# An antibody Fv against a Nocardia DUF1918 protein

The binder covered a surface of loops and strands on a DUF1918 domain-containing protein from Nocardia, where hydrophobic side chains lay among charged ones and backbone groups were open to hydrogen bonding.

Target sequence: MSEFYVDEIFPVSFRPTPFLVGRAIGDFVIGQHVELRKRDGASYQGVLESVDFHKSPSGQYSFVFSEGVSLRAEPGDVIYSIPADNGVGK

Starting Fv: VH: EVQLVESGAEVKKPGSSVKVSCKASGDTFSDLDISWVRQAPGQGLEWMGGILGNNVVRNYAQKFQGRVTITADESTSTAYMELSSLRSEDTAVYYCARLELLEIDGGGYGAALDVWGQGTTVTVSS VL: QSALTQPASVSGSLGQSVTISCTGSSSDIDAGGFFSWYQQHPGKAPNLMIYDTNRASGVSNRFSGSKSGNTASLTISGLQAEDEADYYCSSAPSMLNWVFGGGTKLTVL

All structures were computed, and every change in ranking reflects how a predictive model judged that variant's interface, with nothing measured. Binder residues carry H: for the heavy chain or L: for the light chain, and target residues have no prefix. Numbering is sequential along each chain.

## The light-chain loops and their heavy-chain neighbours

The starting design was the initial running best. L:D30G removed a CDR-L1 aspartate that had no lasting contact with the target. The ranking was essentially unchanged, and the glycine made no contact either.

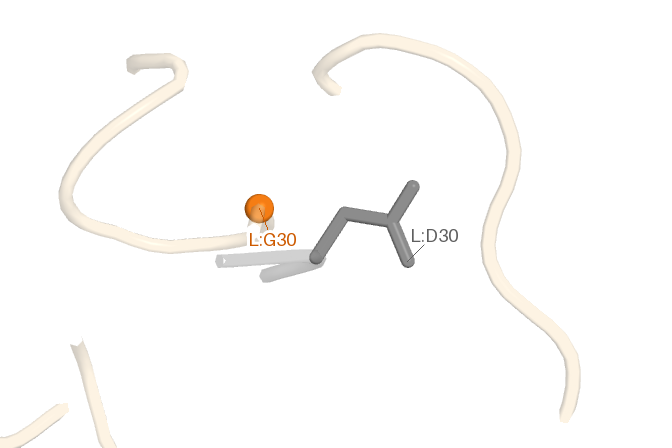
L:D30G is shown with the old side chain gray and the new orange; target residues, otherwise blue, are too distant to appear. Dashes in these pictures mark polar contacts in a single prediction; only those that persist from model to model count as bonds in the text.

H:N55D + H:Y109L replaced a CDR-H2 asparagine that grazed D27 and F28, and a CDR-H3 tyrosine without a steady partner. This variant ranked lower. The new aspartate lay near D27, H:L109 stayed unengaged, and H:V57 lost its packing against F28. Repulsion between the carboxylates was a plausible cause, though the replacements were not separated.

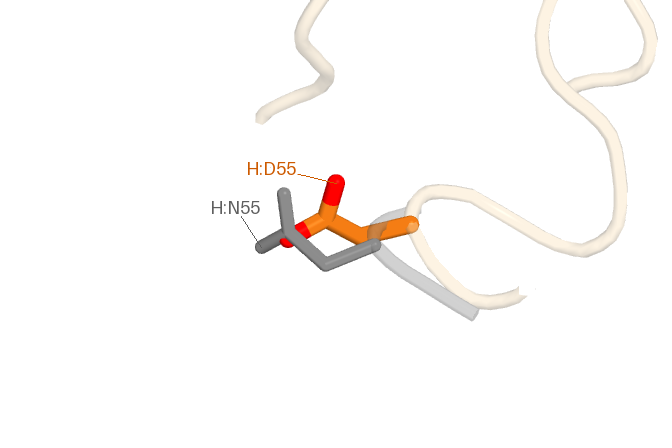
H:N55D is shown with no target residue near enough to draw.

H:V56W + L:L96V changed a valine that made a backbone hydrogen bond with F28 and rested against Y61, along with a leucine that lay against V51. It ranked far lower. The model could not place the binder reliably, so no new contacts could be read. Tryptophan may have been too bulky, but the shortened light-chain residue could also have contributed.

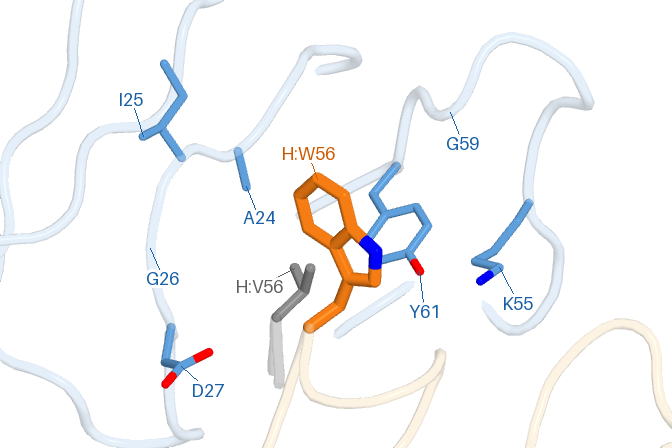
H:V56W is shown with target residues including A24, D27 and Y61.

H:D31E + L:M95R lengthened a CDR-H1 aspartate that brushed Y61 and replaced a CDR-L3 methionine lying against D52 and F53. The pair ranked higher and became the running best. H:E31 lightly touched S58, G59 and Y61. L:R95 kept methionine's partners and added packing and a backbone hydrogen bond with V51, while H:A111 settled against F53. Closer seating of the loops may have explained the gain, but neither replacement could be credited alone.

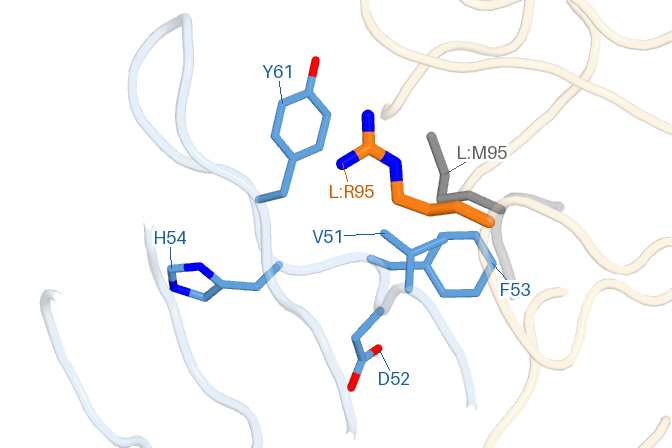
L:M95R is shown with V51, D52, F53, H54 and Y61.

L:F34G removed a CDR-L1 ring that packed against F53. The variant ranked higher and was carried forward. Glycine only skimmed F53, but H:V57 gained contact with V51, and L:L96 shifted from V51 to I30. Removing the ring may have let the rest of the interface fit better, outweighing the lost contact.

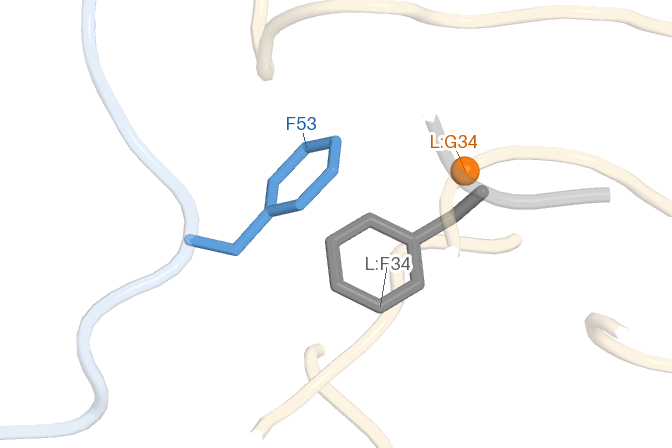
L:F34G is shown beside F53.

## The glycines of CDR-H3

H:G110T added a small branched side chain where glycine had grazed F53. It ranked level with the running best and was not kept. Threonine found no steady partner; elsewhere, H:E31 gained a hydrogen bond to Y61 and L:L96 lost I30.

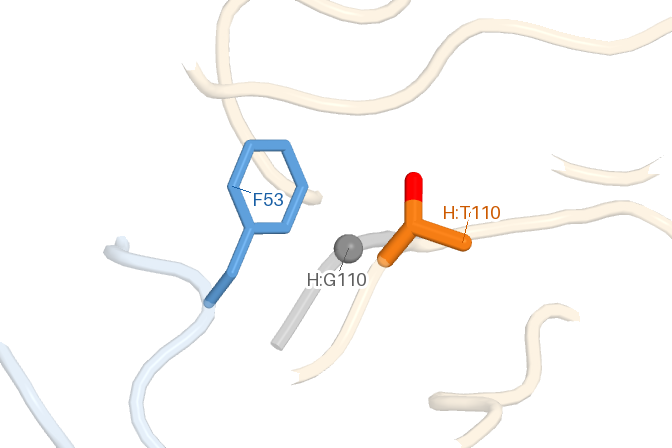
H:G110T is shown beside F53.

H:G108T made the same replacement at a glycine with no regular target contact. The ranking held steady, and the running best stood. This threonine also remained unengaged, probably because it lay outside the interface.

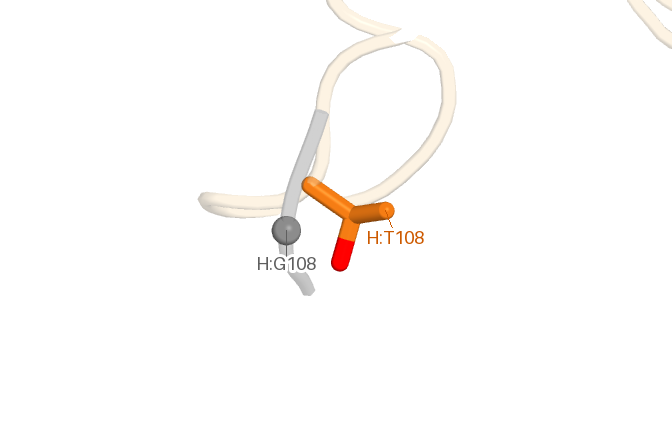
H:G108T is shown with no target residue within drawing range.

## CDR-H2 and the target's D27–I30 loop

H:G53I + L:S94G enlarged a glycine that brushed Y61 and removed a serine in light contact with S50, V51 and F53. The combination ranked far lower. Isoleucine found no lasting partner, while L:G94 still skimmed V51 and F53. H:V56 traded Y61 for D27 as H:N55 moved against Y61; H:V57 lost V51, and H:Y109 lost its contact with K55. Isoleucine may have distorted CDR-H2, although a more flexible CDR-L3 could have shared the blame.

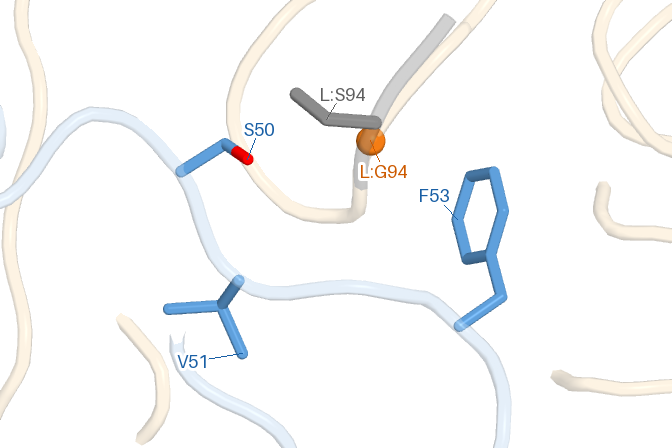
L:S94G is shown with S50, V51 and F53.

H:V56Y changed only the valine that bonded to the F28 backbone and leaned on Y61. This variant fell far below the running best. Tyrosine kept neither interaction and merely grazed D27 and F28, while H:V57 lost V51 and L:L96 lost I30. Together with the tryptophan variant, this suggested that a large ring could not fit while the backbones stayed paired.

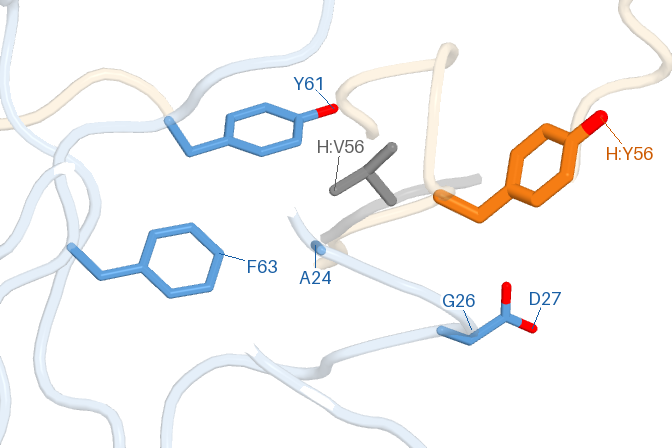
H:V56Y is shown with A24, G26, D27, Y61 and F63.

H:R58W replaced an arginine that formed a salt bridge with D27, made backbone hydrogen bonds with F28 and I30, and lay against V29. It ranked far lower, and the model gave no dependable arrangement of the complex. Tryptophan lacked the charge to pair with D27, and its rigid bulk may also have disturbed the backbone bonds.

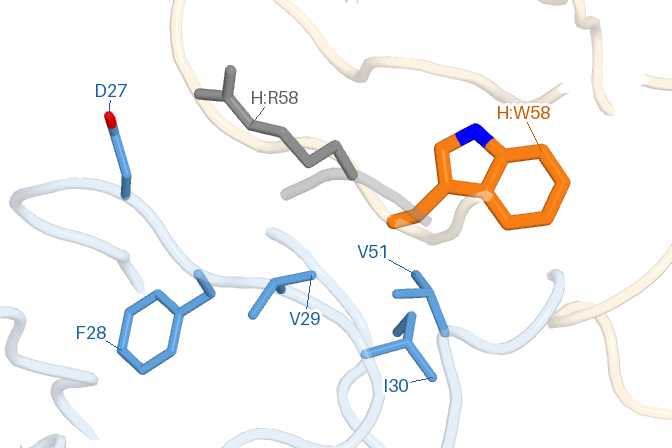
H:R58W is overlaid on the earlier design's pose, with D27, F28, V29, I30 and V51.

## Around F53 and the rim of the interface

H:L101F replaced a CDR-H3 leucine that packed against F53 and K55 and made a backbone hydrogen bond to K55. The variant ranked lower. Phenylalanine touched F53 and H54 but gave up K55; elsewhere, H:R58 added packing against D27 and L:L96 lost I30. Losing K55 seemed the likeliest cost.

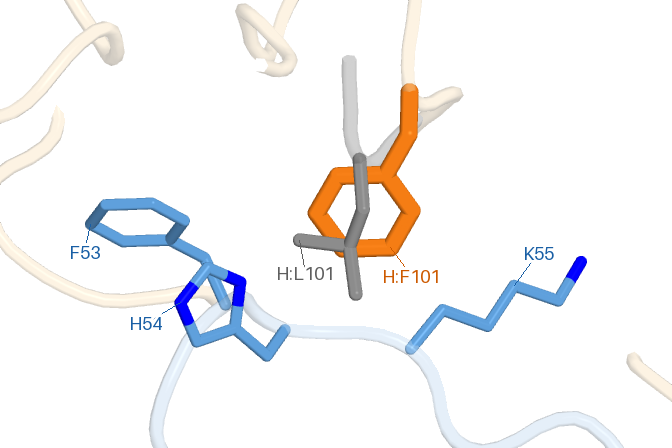
H:L101F is shown with F53, H54 and K55.

L:R95M restored methionine where arginine contacted V51, D52 and F53. The two designs ranked alike, so arginine stayed. Methionine now made the same contacts, including the V51 backbone bond, although L:L96 lost I30. Positive charge therefore appeared unnecessary here, despite the neighbouring D52.

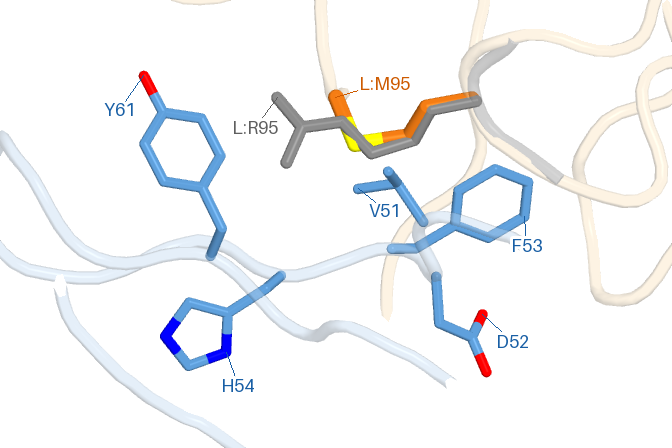
L:R95M is shown with V51, D52, F53, H54 and Y61.

H:A111G + L:R95L removed the methyl group resting on F53 and replaced the same arginine along V51, D52 and F53. The ranking hardly moved, and neither replacement was kept. Glycine only brushed F53 and L:L96 again lost I30, but leucine preserved all of arginine's contacts. L:95 seemed to work through its backbone and a stretch of nonpolar side chain, which all three residues offered.

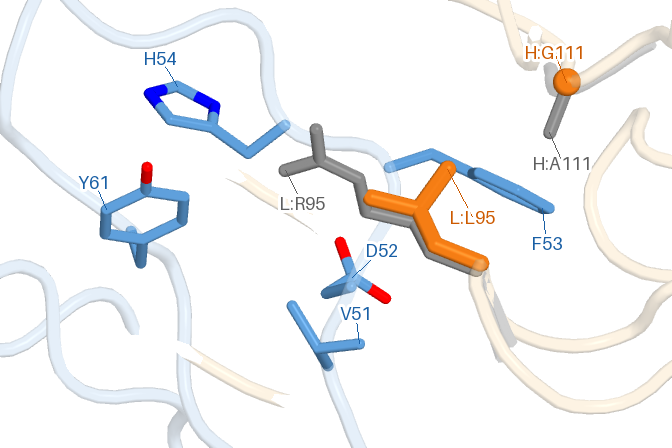
L:R95L and H:A111G are shown with V51, D52, F53, H54 and Y61.

H:N55F put a ring in place of the CDR-H2 asparagine, which now skimmed G26 and D27. It ranked far lower. Phenylalanine made only slight contact with D27, and L:L96 lost I30, changes too small to explain the drop. Since the aspartate variant had also ranked lower, a small, neutral polar residue may have suited this loop best.

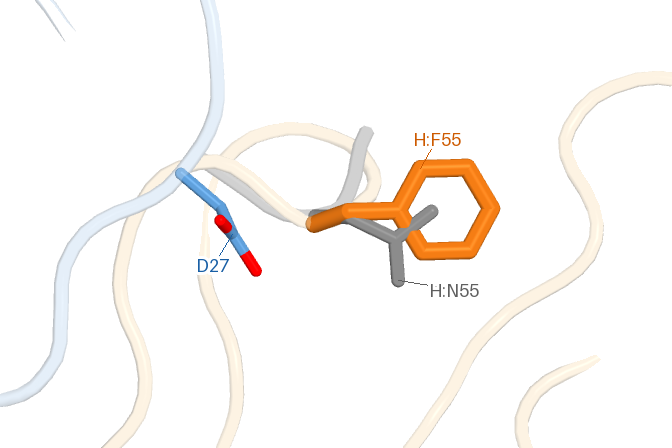
H:N55F is shown beside D27.

H:L101V shortened the leucine that contacted F53 and K55. This variant ranked on a par with the running best, which stayed in place. Valine lost F53 and the backbone hydrogen bond but still packed against K55. Set beside the phenylalanine result, this pointed to packing against the lysine as the more useful contact.

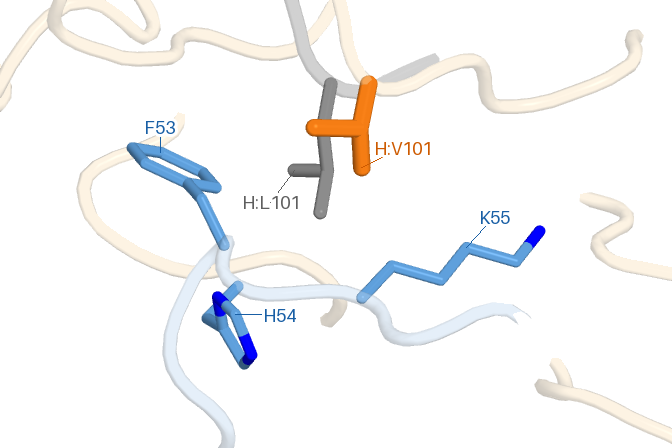
H:L101V is shown with F53, H54 and K55.

L:P93L replaced a CDR-L3 proline in glancing contact with R15 and F53. It ranked higher and became the running best. Leucine itself only grazed F53, but its neighbour L:A92 now packed against that ring, while L:L96 lost I30. Releasing proline's backbone constraint may have let the loop settle around F53.

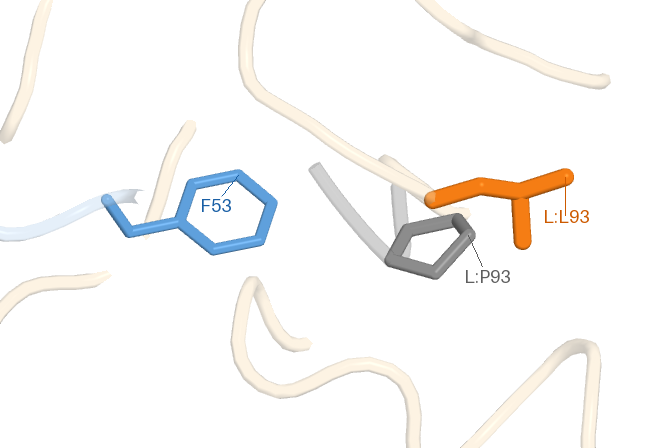
L:P93L is shown beside F53.

## The whole interface

The best design carried H:D31E + L:F34G + L:P93L + L:M95R. It ranked far higher than the start, and its interface was predicted with confidence.

Final Fv: VH: EVQLVESGAEVKKPGSSVKVSCKASGDTFSELDISWVRQAPGQGLEWMGGILGNNVVRNYAQKFQGRVTITADESTSTAYMELSSLRSEDTAVYYCARLELLEIDGGGYGAALDVWGQGTTVTVSS VL: QSALTQPASVSGSLGQSVTISCTGSSSDIDAGGGFSWYQQHPGKAPNLMIYDTNRASGVSNRFSGSKSGNTASLTISGLQAEDEADYYCSSALSRLNWVFGGGTKLTVL

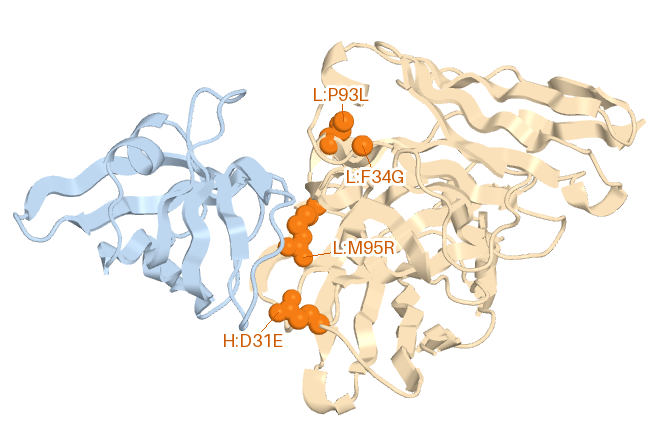
The final complex is shown with the target pale blue, the binder pale orange and side chains that differ from the start as orange spheres.

The predictions favored an intact CDR-H2 paired with the target backbone at F28 and I30. That meant a compact valine at H:56, arginine at H:58 facing D27, and asparagine retained at H:55. H:L52 and H:V57 added hydrophobic packing, though neither was varied.

Along V51 to K55, they favored an aliphatic residue at H:101 against K55, and arginine, methionine or leucine at L:95 with its backbone bonded to V51. Near F53, they preferred glycine to phenylalanine at L:34 and leucine to proline at L:93. The final model also paired H:E100 with K55 and H:E31 with Y61, contacts that were not tested in isolation.

The replacements to avoid, by these predictions, were aromatic rings at H:55, H:56, H:58 and H:101. Negative charge beside D27 and bulk at H:53 also looked unfavorable, though each was tried only alongside another replacement.